A tryptophan on one helix is the landmark of this site, which also takes in an exposed strand edge and a loop bearing a methionine. The target is ribosomal protein L11 methyltransferase from Desulfosudis oleivorans, possibly just one domain of it.

Target sequence: MQWLEAGIVFETEDLFAQTAAELVCNIFYDLGLSGVVTEDPVPVSDHGVRGRVIGYLPVDEALEQTRADLEQMASGLSARHPVRCTLEFTPCDDQDWANAWKDHFFVQKIGRNIVVRPTWRDHVPEPGEVVIDLDPGMAFGTGTHPTTAMCLEMVEKHLAPGTAFLDVGTGSGILMIAAQKLGAKTVWGVDNDGVAVKIAAENLERNGIFAGGNACRIMRADLVTGVDRAFDLVTANILSEVIVALADDVGRVVVPGGLLVCSGIIEPKQAMVEAKLTACGFDIIERKTTDLWVCLVARRTP

Starting minibinder, 72 residues: MRRRRRERWVEVTISSPGGRVRFRVPEELYREMAREYGLPPPGEEEEEVEFDVPEPFSRGLLFRFLERLRER

Predicted complex (target, then binder):
């Protein structure tokens, strides 16, 4: 889609800078834009600053009228306030921004042997590496969220070949892919979001894994509702409160002595989650924390 | 019956070096895209979400949200 970048460059006194920025933002909001980009003001003299607020206008039938309205409103602002405004218009393509973020994601090694490889990166696997082909989300410059990385580590550590594996809240399907490539015999994933189920299936196929039989299955389900068998290793990378809700029924899908790996837990909620899991027949056998995110490994007591 | 649910809005502020992006979106749209892009979820009682990203991510995210808002 084609857009016109409309920048309002403003110059004003340092003490008026914050007020000027808000007045300029309001021009865009009054034209019905849902959002703006604000650049921090920079000094241009001892007491003067220059800032910029950017709105994005779709290239459509209304564009020329919207440009004219914008110019008139900026001129009016300059007439009523000690602010000089200059307009800048630059054509842009949203594909340029969609692709620019890729430069910040690299091949990432997790645990001992797992490698997450974005589709636009080249990497020749070394012997023993378990490669997961997955395009990361825009998670904070790391490519792989700390909770996902901790869950991958725990799956690598605790999954034995021949394992029956279930991922609750599978999202992208990354843990299913890891379990399959690490030699699980049965790999199931559930999510209550139909979009997530579709994305997971696409990601499995990208990795040469085809769901649809009893050995590999993705299902739309609310937590573990309708899952009618038990598994040796269950993962749940979901919010703390959702783990608490899951705990009431998850014992049914974990074999006696089997493991539940939980993450998505912020550190202040750790004690609450541990207490709930313990009350529901699980012993916490391992804990890991990265950047205030917590991962727990819990064993179902016999 | 579920079609009578009131639409909640969240205000999203994304900070990057040298600036910030600020926009409002329906909460359900935000949750859908947050799963897709690995963004933090809103708190149960919070109508605001704030987080930091590298500069290209902030504008790329804005375009994705603008595109989805127009489709509604």
């Amino acid at each position: 889609m084609q857009w016109l970048e409309a920048g309002i460059v403003f110059e004003t006194e340092d003490l008026f800078a914050q007020t000027a920025a808000e007045l300029v933002c309001n021009i865009f909001y009054d034209l019905g834009l849902s959002g703006v980009v604000t650049e921090d003001p920079v000094p241009v003299s001892d007491h003067g600053v220059r800032g910029r607020v950017i709105g994005y206008l779709p290239v459509d039938e209304a564009l020329e009228q919207t440009r004219a309205d914008l110019e008139q409103m900026a001129s009016g602002l300059s007439a009523r306030h000690p602010v000089r405004c200059t307009l800048e218009f630059t054509p842009c393509d949203d594909q340029d921004w969609a692709n620019a973020w890729k430069d910040h994601f690299f091949v990432q090694k997790i645990g001992r042997n797992i490698v997450v490889r974005p589709t636009w990166r080249d990497h020749v696997p070394e012997p023993g590496e378990v490669v997961i082909d997955l395009d990361p989300g825009m998670a904070f410059g790391t490519g792989t969220h700390p909770t996902t990385a901790m869950c991958l580590e725990m799956v690598e550590k605790h999954l034995a070949p021949g394992t029956a594996f279930l991922d609750v809240g599978t999202g992208s399907g990354i843990l299913m892919i890891a379990a399959q490539k690490l030699g699980a015999k049965t790999v199931w994933g559930v999510d209550n979001d139909g979009v997530a189920v579709k994305i997971a299936a696409e990601n499995l196929e990208r990795n040469g894994i085809f769901a649809g039989g009893n050995a590999c299955r993705i299902m739309r389900a609310d937590l573990v509702t309708g899952v009618d068998r038990a598994f040796d290793l269950v993962t749940a990378n979901i919010l703390s409160e959702v783990i608490v809700a899951l705990a009431d029924d998850v014992g049914r899908v974990v074999v006696p002595g089997g493991l539940l790996v939980c993450s998505g837990i912020i550190e202040p909620k750790q004690a609450m989650v541990e207490a709930k899991l313990t009350a529901c027949g699980f012993d916490i056998i391992e804990r890991k924390t990265t950047d205030l995110w917590v991962c727990l490994v819990a064993r179902r007591t016999p | 019956m579920r079609r009578r649910r009131r639409e909640r809005w969240v205000e999203v502020t994304i900070s990057s070096p040298g600036g910030r992006v600020r926009f409002r979106v329906p909460e359900e749209l935000y949750r859908e895209m947050a799963r897709e892009y690995g963004l933090p979820p809103p708190g149960e009682e919070e109508e605001e979400v704030e987080f930091d990203v590298p500069e290209p991510f902030s504008r790329g995210l804005l375009f994705r949200f603008l595109e989805r808002l127009r489709e509604r």

Nothing here is measured: every structure and outcome is a prediction. All mutations are in the binder, and each candidate is built on the current lead, initially the starting design.

What do R35Y and F63Y do? Binder R35 grazes target D191 and N192, while F63, on the second helix, rests against target W3, Y56, D94 and W97. The modelled interaction gets weaker. Y35 finds no steady partner and Y63 keeps only Y56 and W97, so this pocket may lack room for a hydroxyl.

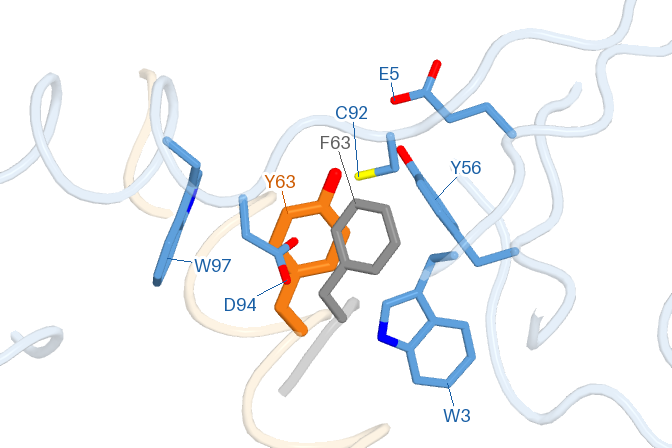
F63Y, old side chain gray and new orange, with target W3, Y56, D94 and W97 in blue. Only one of the repeated predictions is pictured each time, with dashes for its possible hydrogen bonds; only those that persist from model to model count as bonds in the text.

How about P56L with R59L? Binder loop residue P56 lies on target A100 and H104; R59 forms a salt bridge with target E39 and leans on W97. This candidate is less likely to bind, by the model. The pose shifts and both leucines make only glancing contact, apparently too little to replace what is lost.

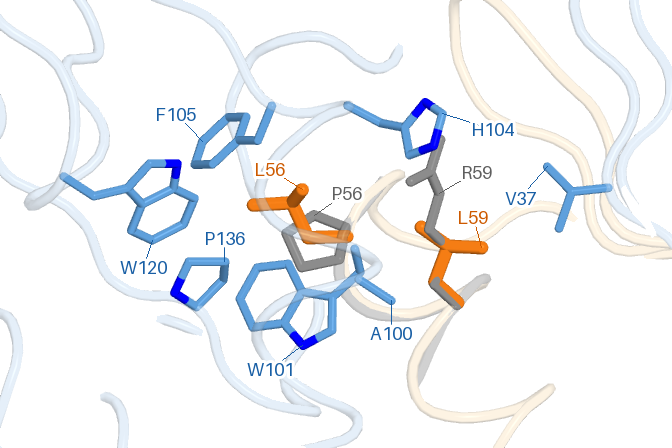
P56L and R59L near target V37 and H104, with the old binder overlaid on the new pose.

What follows from R20E and G60F? R20, on the binder's second strand, pairs its backbone with target T38, and G60 scarcely reaches target W97. The modelled interaction gets stronger, making this the current lead. E20 keeps the backbone bond, while F60 settles against target A98, W101 and M138. Filling that hydrophobic space is the likelier cause, though neither mutation is tested alone.

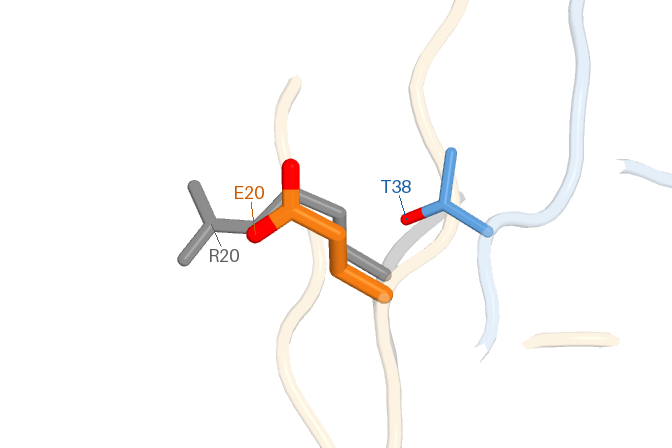
R20E beside target T38.

How do F23K and R35L fare? Binder F23 brushes target S34 and G35, and R35 skims target N192 and D193. Binding becomes less likely, by the model. Yet K23 hydrogen-bonds to S34, and L35 meets a new target patch including I238, L239 and W293. These added contacts do not explain the setback.

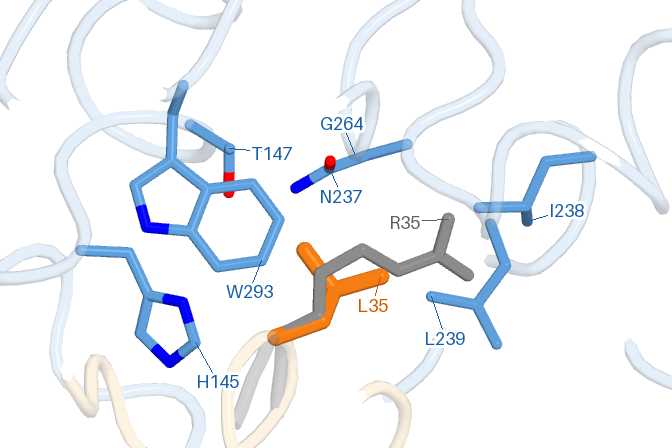
R35L near target I238, L239 and W293, with the old binder overlaid on the new pose.

What if R24L joins L66E? Binder R24 pairs its backbone with target S34, and L66 rests on target W3. The modelled interaction weakens. The backbone pairing survives, and E66 keeps W3 while hydrogen-bonding to S34, but contacts with target F140 disappear elsewhere. A charge beside the tryptophan may cost more than the new bonds repay.

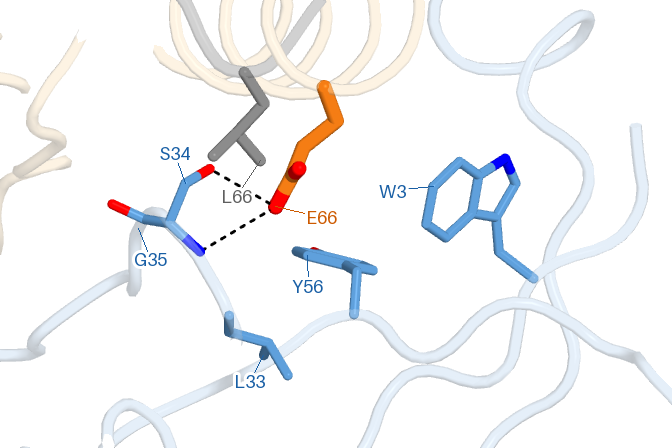
L66E with target W3 and S34.

What comes of G19L and R22H, both on the second strand? G19 lightly touches target T38 through D40; R22 has a salt bridge to target E22 and a backbone bond to V36. By the model, this candidate is more likely to bind, and it becomes the current lead. L19 covers target V37 and E39, while H22 keeps the backbone bond, lies against V36 and T38, and hydrogen-bonds to T38. A closer fit along the strand plausibly outweighs the lost salt bridge.

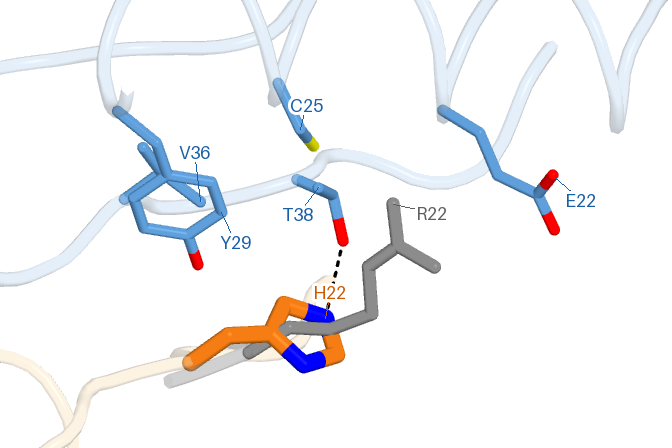
R22H with target E22, V36 and T38.

And G18T with F23H? Binder G18 bonds backbone to backbone with target D40, while F23 only skirts target S34 and G35. The result is a weaker modelled interaction. H23 sits more firmly on those two residues, but T18 loses the D40 bond. The loop may need a shape that a branched threonine resists.

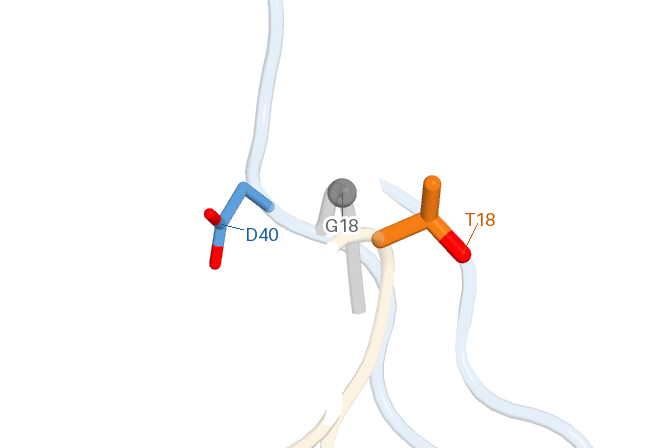
G18T beside target D40.

What happens with L19G and R24L? Binder L19 covers target V37 and E39, and R24 pairs with target S34. The model rates binding less likely. L24 preserves the pairing, but glycine leaves only faint contact. That suggests the leucine at 19 is useful, although R24L, present in an earlier weaker candidate, may share the blame.

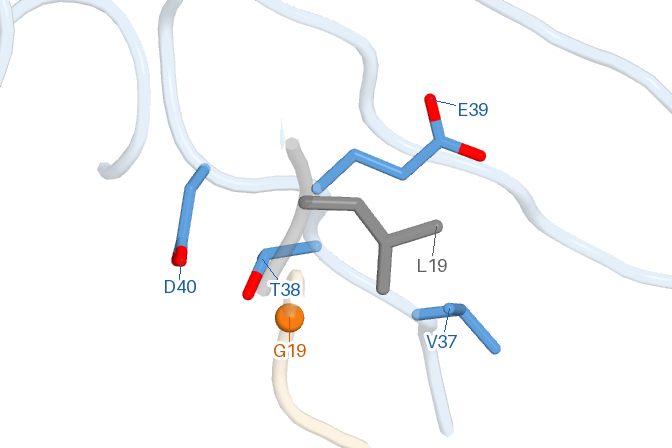
L19G with target V37 and E39.

Where do L39E and L66I take the design? Binder L39, in a loop, touches target M138, and L66 touches target W3. The modelled interaction gets weaker. Both contacts persist, and the glutamate adds a hydrogen bond to the backbone of target A139. The contacts offer no clear cause; stripping water from the new charge is one possibility.

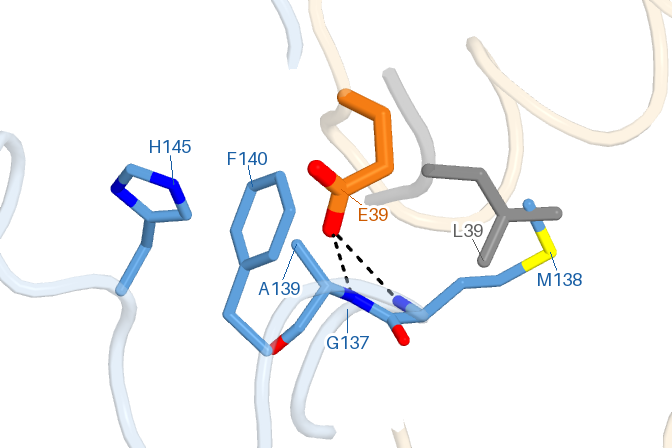
L39E near target M138 and A139, with the old binder overlaid on the new pose.

What of R35N and Y37E, on the first helix? In the current lead, R35 forms a salt bridge with target D193, and Y37 holds target M138 through packing and a backbone bond. The modelled interaction is about the same, so neither mutation is kept. Those contacts largely vanish, but binder F60 and R64 gain contact with M138, perhaps compensating.

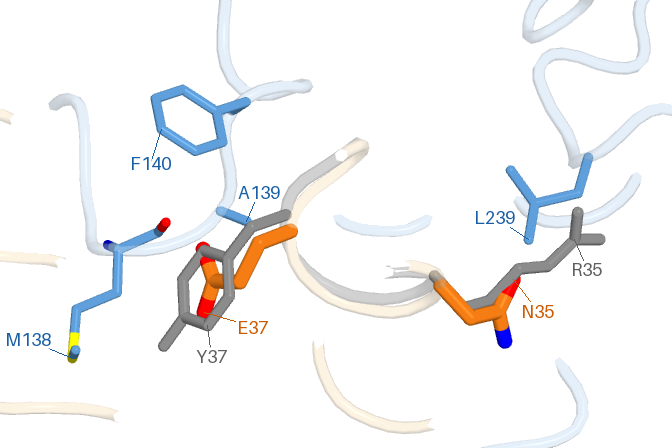
R35N and Y37E with target M138 and A139, the old binder overlaid on the new pose.

How does L19Y go with L66S? The two leucines rest on target V37 and E39, and on target W3, respectively. This pair is less likely to bind, by the model. Y19 keeps the same partners, whereas S66 trades W3 for a hydrogen bond to target S34. Uncovering the tryptophan seems the likelier cost.

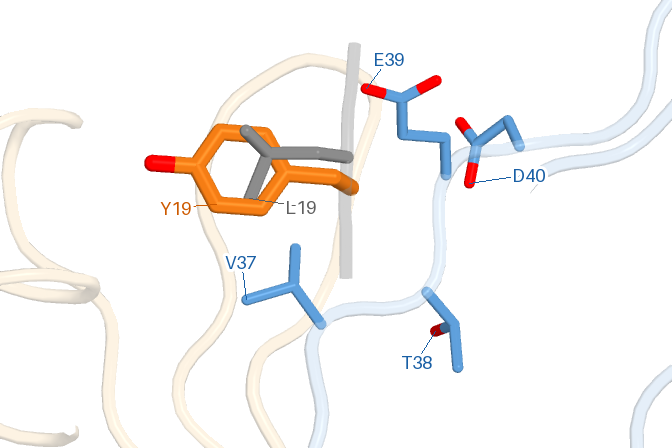
L19Y with target V37 and E39.

What do R59Q and L66E bring? Binder R59 has a salt bridge to target E39, a hydrogen bond to Y56 and contact with W97; L66 sits on target W3. The modelled interaction weakens. Q59 retains only W97, and E66 leaves W3 for hydrogen bonds to target S34 and G35. Either loss could account for it.

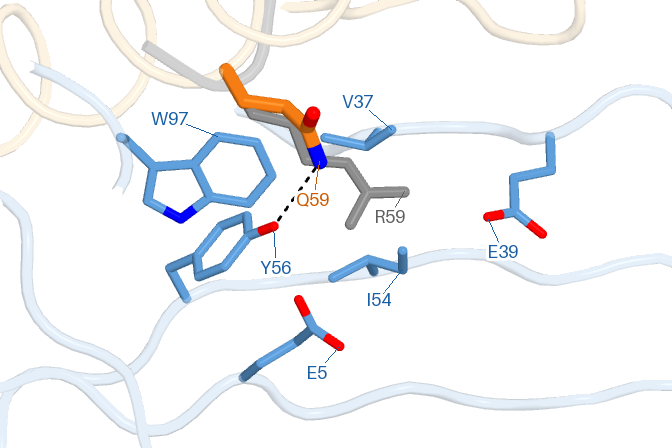
R59Q with target E39, Y56 and W97.

What about G18H with R59V? Binder G18 pairs with target D40, while R59 engages target E39, Y56 and W97. By the model, binding is less likely. H18 preserves the backbone bond, and V59 touches both aromatic rings but cannot make arginine's polar bonds, probably the greater loss.

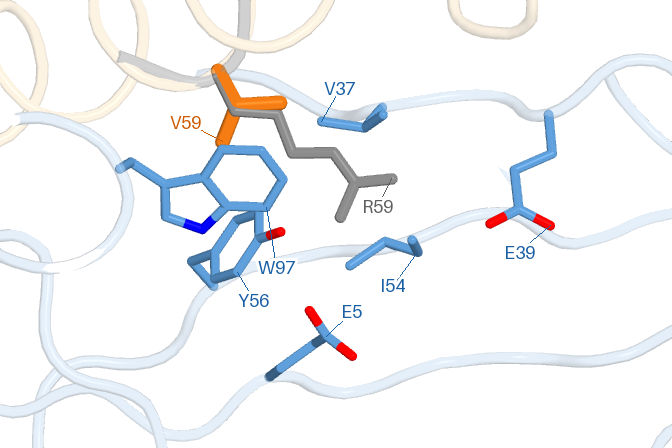
R59V with target E39, Y56 and W97.

How do F63L and E67R play out? Binder F63 occupies the pocket of target W3, Y56, D94 and W97, and E67 holds its negative charge near that of D94. The modelled interaction strengthens, and the current lead takes on both. L63 keeps the same pocket partners, while R67 forms a salt bridge with D94 and touches target M1. Turning repulsion into attraction is the natural explanation, though leucine may contribute.

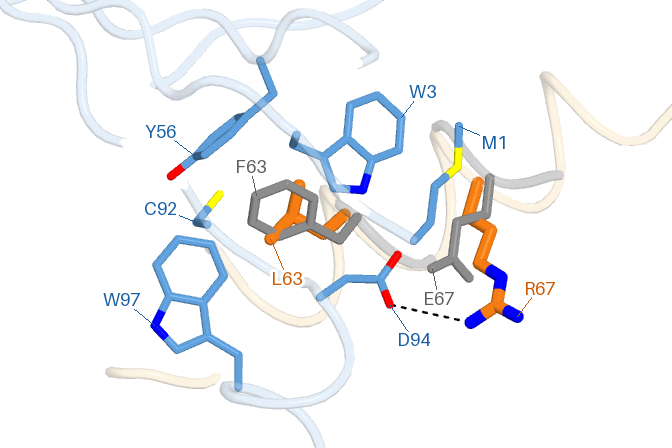
F63L and E67R with target M1, W3, Y56, D94 and W97.

What results from F23V and R64M? Binder F23 grazes target S34 and G35, and R64 now has a salt bridge to target D94. The modelled likelihood of binding hardly moves, and the current lead stays. V23 rests on G35 and M64 on D94; added packing may offset the missing charge pair.

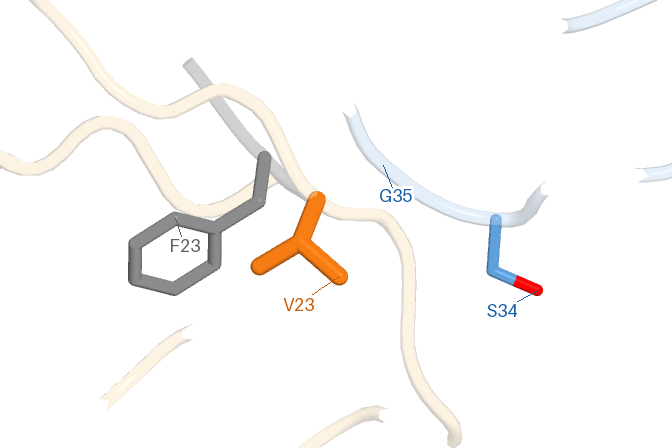
F23V with target S34 and G35.

And R64M alongside M1P? The binder's M1 has no steady partner, while R64 pairs with target D94. The modelled interaction holds about level, and neither mutation is carried forward. P1 stays unengaged and M64 lies against target D94 and A98, again suggesting that this salt bridge is replaceable.

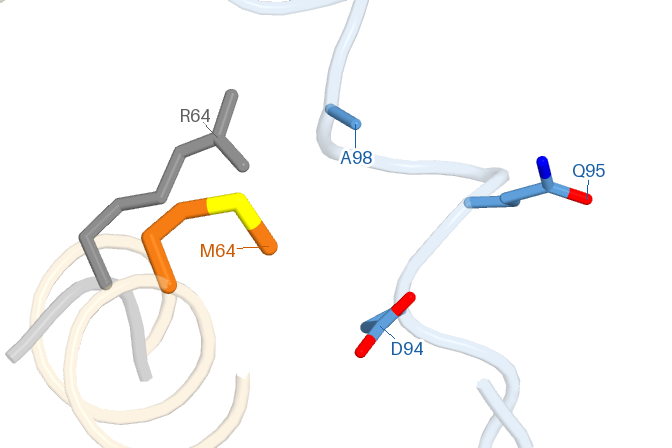
R64M with target D94 and A98.

The best design carries G19L, R20E, R22H, G60F, F63L and E67R. Its predicted interface is confident, and by the model it is far more likely to bind than the start.

Final sequence: MRRRRRERWVEVTISSPGLEVHFRVPEELYREMAREYGLPPPGEEEEEVEFDVPEPFSRFLLLRFLRRLRER

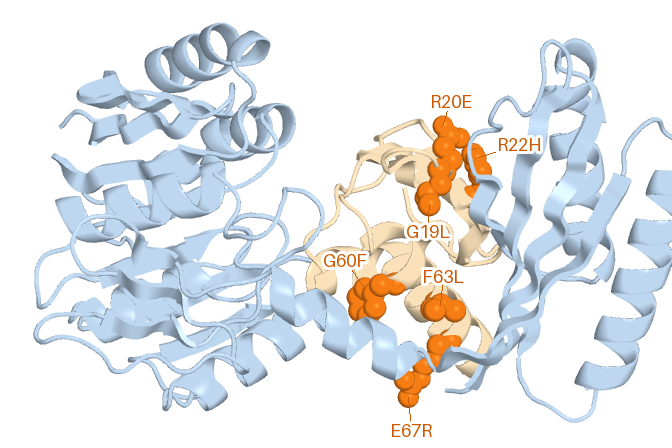
The final complex, target pale blue and binder pale orange, with the mutated side chains as orange spheres.

The predictions favor a binder strand whose backbone at 18, 20, 22 and 24 pairs with target D40, T38, V36 and S34, with glycine at 18, leucine at 19 and histidine at 22. On the second helix they favor hydrophobic side chains: phenylalanine at 60 against target W97, W101 and M138, leucine at 63 in the aromatic pocket, and leucine at 66 on target W3. Arginine suits 67, opposite target D94, and is worth keeping at 59, although its contacts there vary between models. Binder positions 37 and 64 look more forgiving.

Because the mutations come in pairs, the cautions are inferences: avoid an acid facing target D94, polar replacements at binder 66, shorter uncharged residues at 59, and changes that break the strand pairing. Extra contacts alone do not ensure a stronger predicted interaction.